Q: The target is bacterial adenosylcobinamide kinase: MTPKLTLVLGGARSGKSTFAQQLAGKSNGKVLYIATARILDDEMERRVALHRASRPPSWTTLELPEKITTGLTDIQGVYDVILLDCVTMLLNESFLSLPEDADEIEMTESSEVAIEDLISAIQLHSSPWILVSNEVGMGIVPETLMGRVFRDVQGRANQRLAAMADEVFFITAGIPMKIK

The starting nanobody, numbered sequentially rather than by an antibody scheme, is: QVQLQESGGGLVQAGGSLRLSCAASERASSVRIMGWFRQGPGKEREFAAAILRIGGRRYYADSVKGRFTISRDNDKNTVYLQMNSLKPDDTAVYYCAAAEGYNLLFLAQRDFYDYWGQGTQVTVSS

A model of the two together, with the target as the first chain:
Amino acid sequence: MTPKLTLVLGGARSGKSTFAQQLAGKSNGKVLYIATARILDDEMERRVALHRASRPPSWTTLELPEKITTGLTDIQGVYDVILLDCVTMLLNESFLSLPEDADEIEMTESSEVAIEDLISAIQLHSSPWILVSNEVGMGIVPETLMGRVFRDVQGRANQRLAAMADEVFFITAGIPMKIK
Amino acid sequence: QVQLQESGGGLVQAGGSLRLSCAASERASSVRIMGWFRQGPGKEREFAAAILRIGGRRYYADSVKGRFTISRDNDKNTVYLQMNSLKPDDTAVYYCAAAEGYNLLFLAQRDFYDYWGQGTQVTVSS
Repeated sequence: MTPKLTLVLGGARSGKSTFAQQLAGKSNGKVLYIATARILDDEMERRVALHRASRPPSWTTLELPEKITTGLTDIQGVYDVILLDCVTMLLNESFLSLPEDADEIEMTESSEVAIEDLISAIQLHSSPWILVSNEVGMGIVPETLMGRVFRDVQGRANQRLAAMADEVFFITAGIPMKIK
Repeated sequence: QVQLQESGGGLVQAGGSLRLSCAASERASSVRIMGWFRQGPGKEREFAAAILRIGGRRYYADSVKGRFTISRDNDKNTVYLQMNSLKPDDTAVYYCAAAEGYNLLFLAQRDFYDYWGQGTQVTVSS
């Protein structure tokens, strides 16, 4: 039985992306890989191409830093699994869309819009989804306003997505622990 | 590989100002964030300030906000830290750091930064 939604959580350098890619590869089918990092210049474009070359050539890659529902308009029902890496960068982009002097309320609202869009995309598409996201509950409190707000909104997003998910994995030191 | 060189450290009286510079090599085009960390006597190296290459958005640790200003000369691959209203507690070795990633969640974490300078001493006398 193929879960509709799988959430893969971990810290930096936990192996969460590697595990998620291995999990997506077990479908033996067509994989849609959604990269949420924005391409900012030619050097970044070159590195993205290298990362794409490290993945199976049969996978389709989309770079969608925002508005996932819109970006997937023509793709419904084509893929055996959709892998989004990562929810954290989606939130990152929502913060970068704001003025430098945006307050905590504005930052929170922008991140909520981004998460609602992702949830809508998942609900509108029949394909199974795998999401990669950062676990943030075990770290120290950041020394910046941006860091504190980001940690809070990331934690809330993870809770919402975990509640929706059929499976949740926590990756630590490259070892997956299924927690749901 | 990016190489970073700090300059501008020295001795200053409390309430005074200093301006630090950090020059990055010509191959710094892969860098998305440049920043400053500092390590006081007996303390861990801690975040002070960072600036994004594109857009120039700036971030500050609570301990320096309002007193320090980070800026960048886009044409020279150079980042500056203007330090005003200096206090004895600001005494530290100041390190320039650069990251190829731009994940703001990790902005204030040492392990996020890929490249480091050798450091420059700032001493604030009472």

A: All structures and binding outcomes here are computed predictions, not measurements.

Q: The first mutant is Y59M, in the binder's CDR2, where tyrosine rests against the target's M146. What happens?

A: It is predicted to impair binding, and the starting design remains the incumbent. No reliable pose emerges, so any need for an aromatic ring against M146 is only an inference.

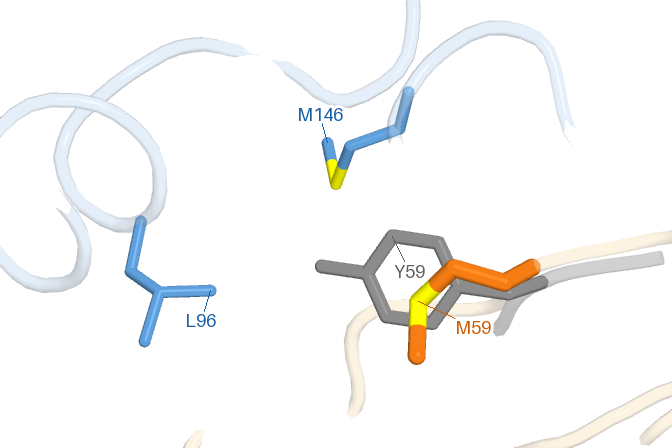
Y59M near target L96 and M146, with the old side chain gray, the new one orange and target residues blue. Here and below, any dashes link polar atoms that lie close in one sampled model; only those that persist from model to model count as bonds in the text.

Q: What about G101E, at a CDR3 glycine with no steady target contact?

A: Predicted affinity is about the same, and glycine stays. The glutamate finds no partner either. Binder E100 loses its salt bridge to target R47, while binder R57 gains a hydrogen bond to target F95's backbone, changes that may offset each other.

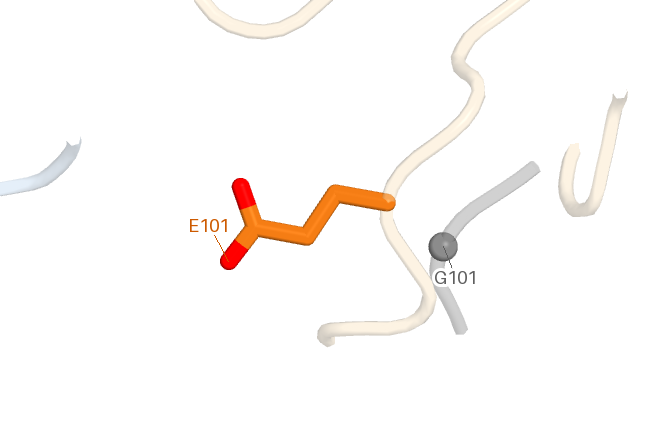
G101E, with no target residue close enough to draw.

Q: Y102F and D111P come together in CDR3. The tyrosine lies against target L40, M44, M89 and L96, hydrogen-bonding to E93 and R38's backbone and, through its own backbone, to N92. The aspartate grazes target R13.

A: The pair is predicted to destabilize the complex and is dropped. There is no trustworthy pose to inspect. Phenylalanine lacks the hydrogen-bonding hydroxyl and proline constrains the loop, so either could be responsible.

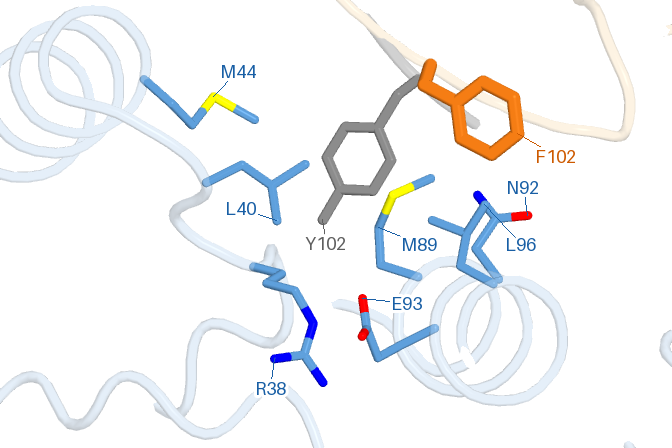
Y102F amid target R38, L40, M44, M89, N92, E93 and L96.

Q: How does L52W fare? This CDR2 leucine only brushes target L96.

A: Predicted affinity is far lower, so leucine stays. The mutant cannot be placed with confidence. Tryptophan may be too bulky here, crowding the target or the binder's own loops.

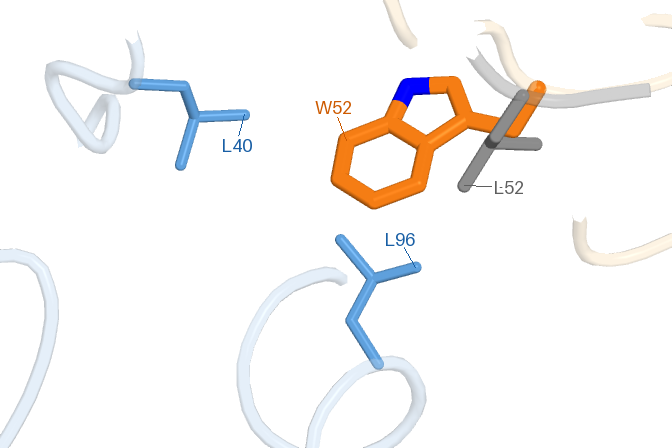
L52W near target L40 and L96.

Q: N103L replaces a CDR3 asparagine that sits against target M89. What follows?

A: It is predicted to improve binding and becomes the incumbent. Leucine packs against target T88 and N92, although binder L105 loses contact with target N134. A nonpolar side chain probably suits this partly hydrophobic patch because, unlike an amide, it needs no hydrogen-bond partners when covered.

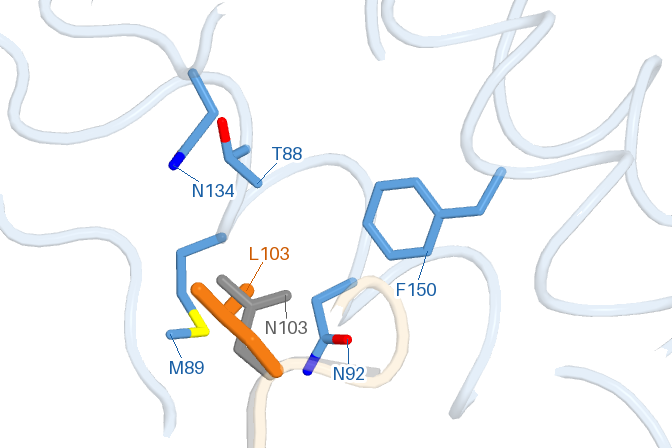
N103L among target T88, M89, N92, N134 and F150.

Q: CDR2's R58 holds target E100 with a salt bridge and a backbone hydrogen bond. What does R58I do?

A: It lowers predicted affinity, and arginine is retained. Isoleucine makes only glancing contact with target E100, and both bonds disappear. The likely cost is leaving that acid without its positive partner.

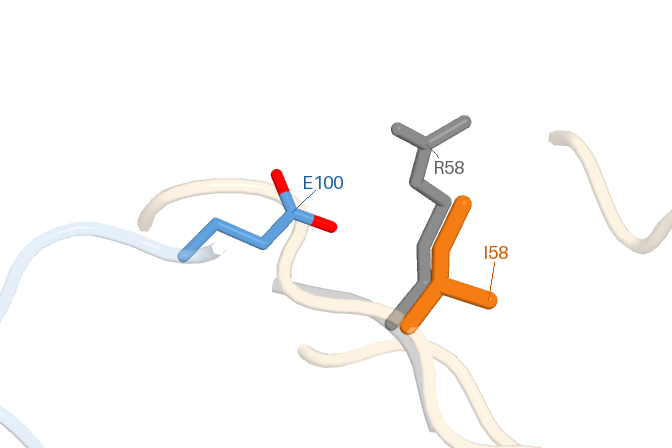
R58I beside target E100.

Q: And S30N, at a CDR1 serine that just reaches target R47?

A: Predicted binding is essentially unchanged, so the incumbent stands. Asparagine skims target E43 and R47, apparently too lightly to matter.

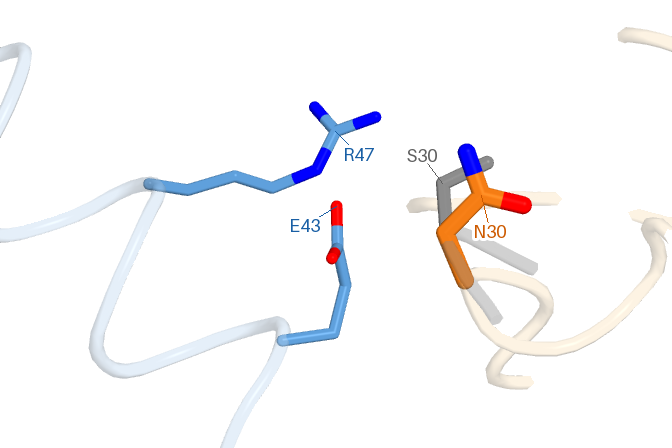
S30N near target E43 and R47.

Q: M34V, just after CDR1's R32, is paired with A108S in CDR3. Neither original residue touches the target consistently. What is the result?

A: Together they are predicted to stabilize the complex, and both enter the incumbent. V34 stays off the target, while S108 lightly meets target P142 and E143. These contacts hardly explain the gain, and neither replacement can be credited alone.

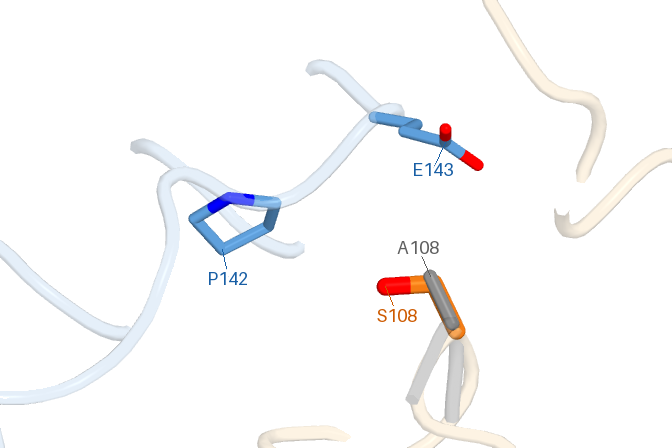
A108S beside target P142 and E143.

Q: What about R58K with L103N? The arginine pairs with target E100, and the leucine now nestles against target T88, M89, N92 and F150.

A: Predicted affinity is much lower, and neither is kept. Despite its charge, lysine only grazes target E100, and asparagine barely reaches T88, N92 and N134. Some contacts form elsewhere, but binder R32 loses its salt bridge to target D41, and binder D62 its backbone bond to target E143. Undoing the favorable leucine probably contributes, though the shares cannot be separated.

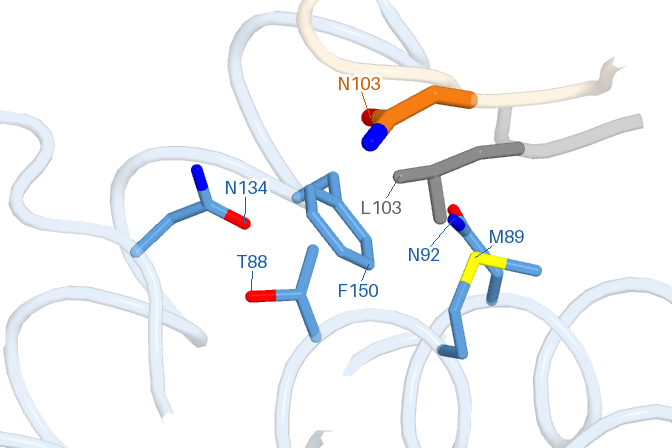
L103N among target T88, M89, N92, N134 and F150.

Q: Another mutant combines S29R in CDR1 with L105P in CDR3. The serine brushes target D41 and E43, and the leucine packs against target V136, F150 and R151.

A: This is predicted to impair binding, so both are discarded. Arginine finds no steady partner despite the nearby acids, and proline keeps only F150. Reduced packing or a constrained loop could explain it, but the proline is not tested alone.

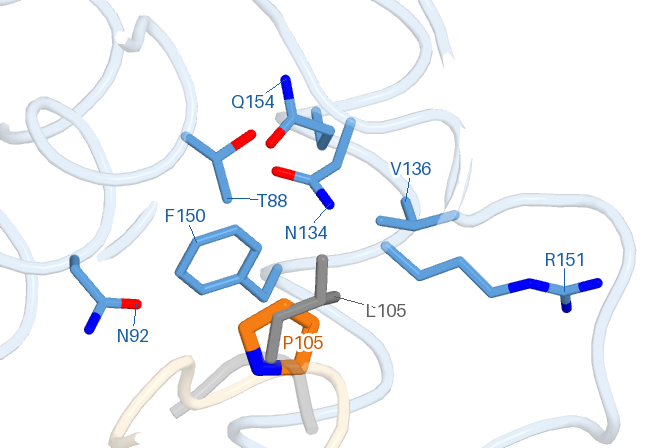
L105P with target T88, N92, N134, V136, F150, R151 and Q154.

Q: CDR3's L104 contacts target N92, L96, M146 and F150, and its backbone hydrogen-bonds to N92. How does L104T compare?

A: It is predicted to destabilize the complex greatly, and leucine remains. Threonine adds a hydrogen bond to N92 but keeps only M146 as a packing partner. Binder L105 and F106 also lose target V136 and A12, respectively. One extra polar bond seemingly cannot pay for so much hydrophobic contact.

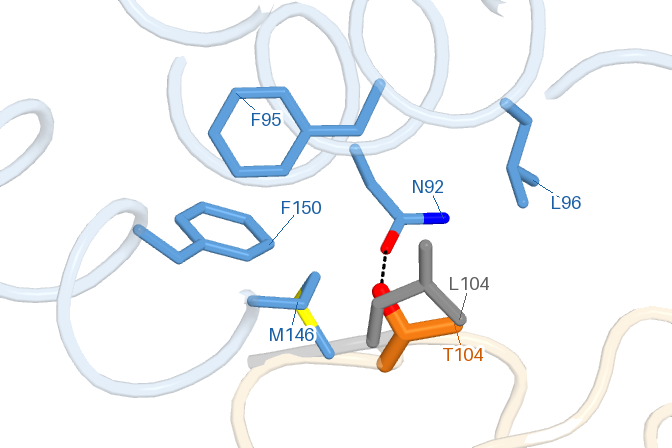
L104T amid target N92, F95, L96, M146 and F150.

Q: In the incumbent, binder S30 leans on target E43. What does S30L change?

A: Predicted affinity holds level, and serine stays. Leucine leans on the same glutamate, which presumably offers little to a larger hydrophobic group.

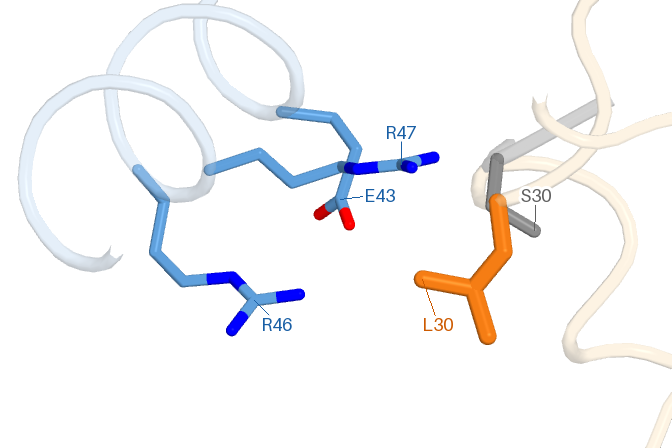
S30L near target E43, R46 and R47.

Q: And S30V, at that same serine beside target E43?

A: Again, predicted binding is comparable and the incumbent is kept. Valine grazes target E43 and R47. Binder D114 gains a salt bridge to target R13, while hydrogen bonds to the backbone of target R38 and P99 vanish. Position 30 looks tolerant.

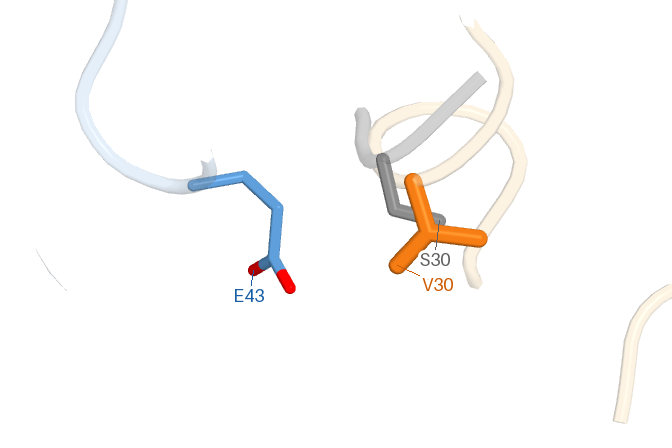
S30V beside target E43.

Q: L103Y and L107T both alter CDR3. The first leucine touches target T88, M89, N92 and F150, and the second rests on target M146. What happens?

A: The pair is predicted to impair binding severely and is dropped. Tyrosine reaches target C86 and keeps T88 and M89, but gives up N92 and F150. Threonine scarcely meets M146. An ill-fitting ring, lost hydrophobic cover or both may be the cause.

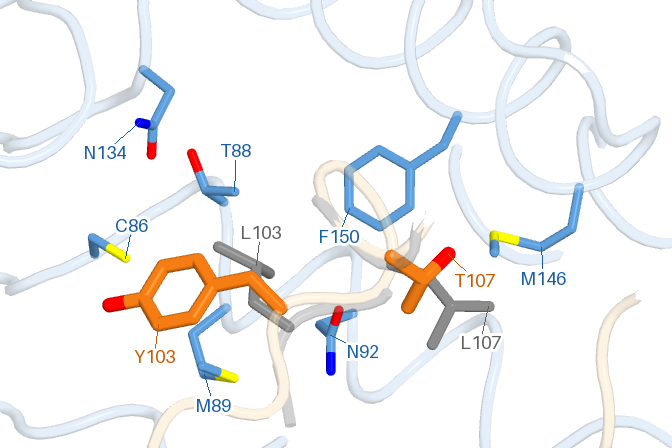
L103Y and L107T with target C86, T88, M89, N92, N134, M146 and F150.

Q: What if L103D alone replaces that leucine against target T88, M89, N92 and F150?

A: Predicted affinity falls sharply, so L103 stays. Aspartate retains only faint contact with M89 and N92. It probably pays to shed water beside an uncharged patch, consistent with leucine's advantage over asparagine.

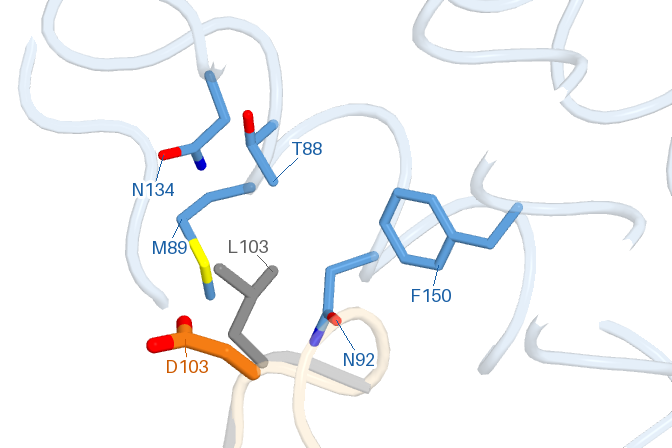
L103D among target T88, M89, N92, N134 and F150.

Q: CDR1's R32 forms a salt bridge with target D41 and packs against M44, close to the target's positively charged R47. How does R32Y fare?

A: It is predicted to improve binding and becomes the incumbent. Tyrosine lies against target L40, D41, E43, M44 and R47, hydrogen-bonding to D41 and M44's backbone. Binder S30 also gains a backbone hydrogen bond to R47. Broader packing and relief of charge repulsion likely outweigh the lost salt bridge.

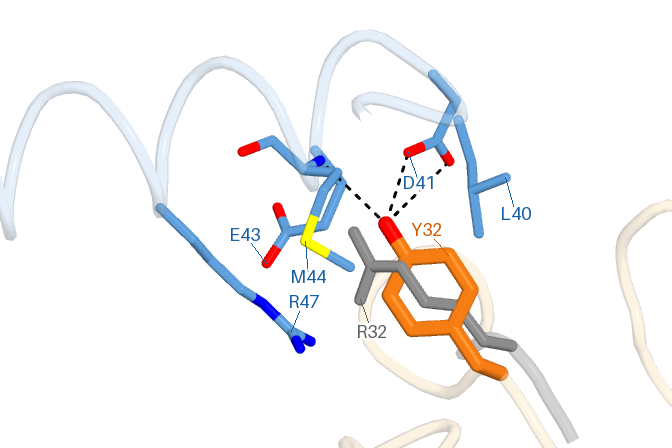
R32Y with target L40, D41, E43, M44 and R47.

Q: Y32K replaces that tyrosine, with its packing from target L40 to R47 and its bonds to D41 and M44. What is the effect?

A: Predicted affinity is lower, and tyrosine is retained. Lysine restores the D41 salt bridge but packs only against M44, and binder S30 and E100 lose their backbone hydrogen bonds to target R47. This site appears to value a broad ring over positive charge.

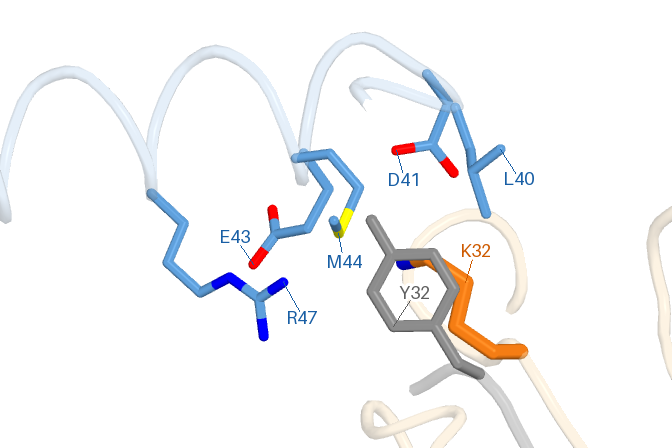
Y32K with target L40, D41, E43, M44 and R47.

Q: What about R58G, at the CDR2 arginine with the salt bridge and backbone bond to target E100?

A: It is predicted to destabilize the complex, so arginine stays. Glycine has no lasting contact, and neighboring binder R57 lets go of target F95 and L96, despite a few new contacts elsewhere. As with isoleucine, the lost grip on E100 is the likely cause, perhaps compounded by a looser loop.

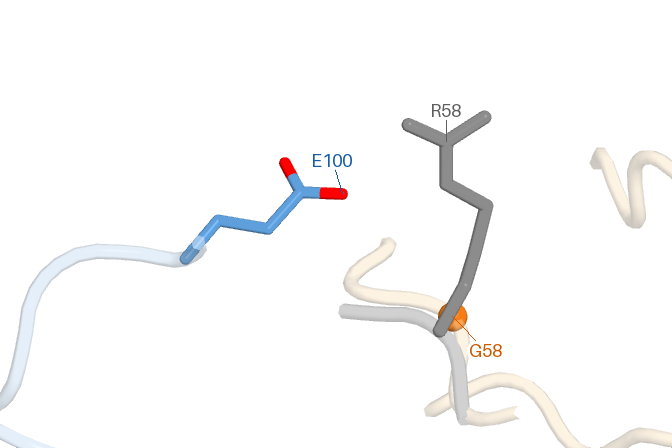
R58G beside target E100.

Q: Which design is best overall?

A: The one carrying R32Y, M34V, N103L and A108S. Its predicted affinity is far higher than the starting design's, and its interface is modelled with confidence.

Its sequence is: QVQLQESGGGLVQAGGSLRLSCAASERASSVYIVGWFRQGPGKEREFAAAILRIGGRRYYADSVKGRFTISRDNDKNTVYLQMNSLKPDDTAVYYCAAAEGYLLLFLSQRDFYDYWGQGTQVTVSS

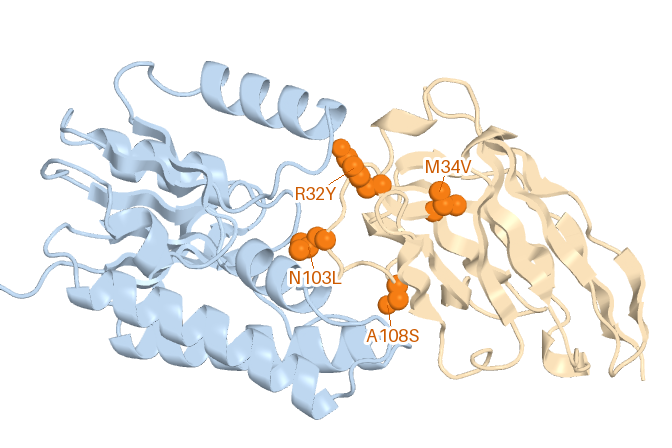
The final complex, with the target pale blue, the binder pale orange and side chains that differ from the start as orange spheres.

Q: What does this target want from a binder?

A: The predictions favor a hydrophobic CDR3 center. That means leucine at binder position 103 against target T88, M89 and N92, and leucine at 104 against target L96, M146 and F150. Binder Y102, L105 and L107 also seem worth keeping, although they change only in paired replacements.

Around that center, the predictions favor tyrosine at 32, packing against target M44 and its neighbors while bonding to D41, arginine at 58 to pair with target E100, and tyrosine at 59 on target M146. V34 and S108 are supported only together. Binder R53 and D62 form modelled salt bridges to target D41 and R148, respectively, but are untested. Position 30 accepts several uncharged side chains, and 101 tolerates glutamate.

The predictions disfavor small polar or acidic residues at 103, threonine at 104, tryptophan at 52, methionine at 59, giving up arginine at 58, and trading the ring at 32 for a positive charge.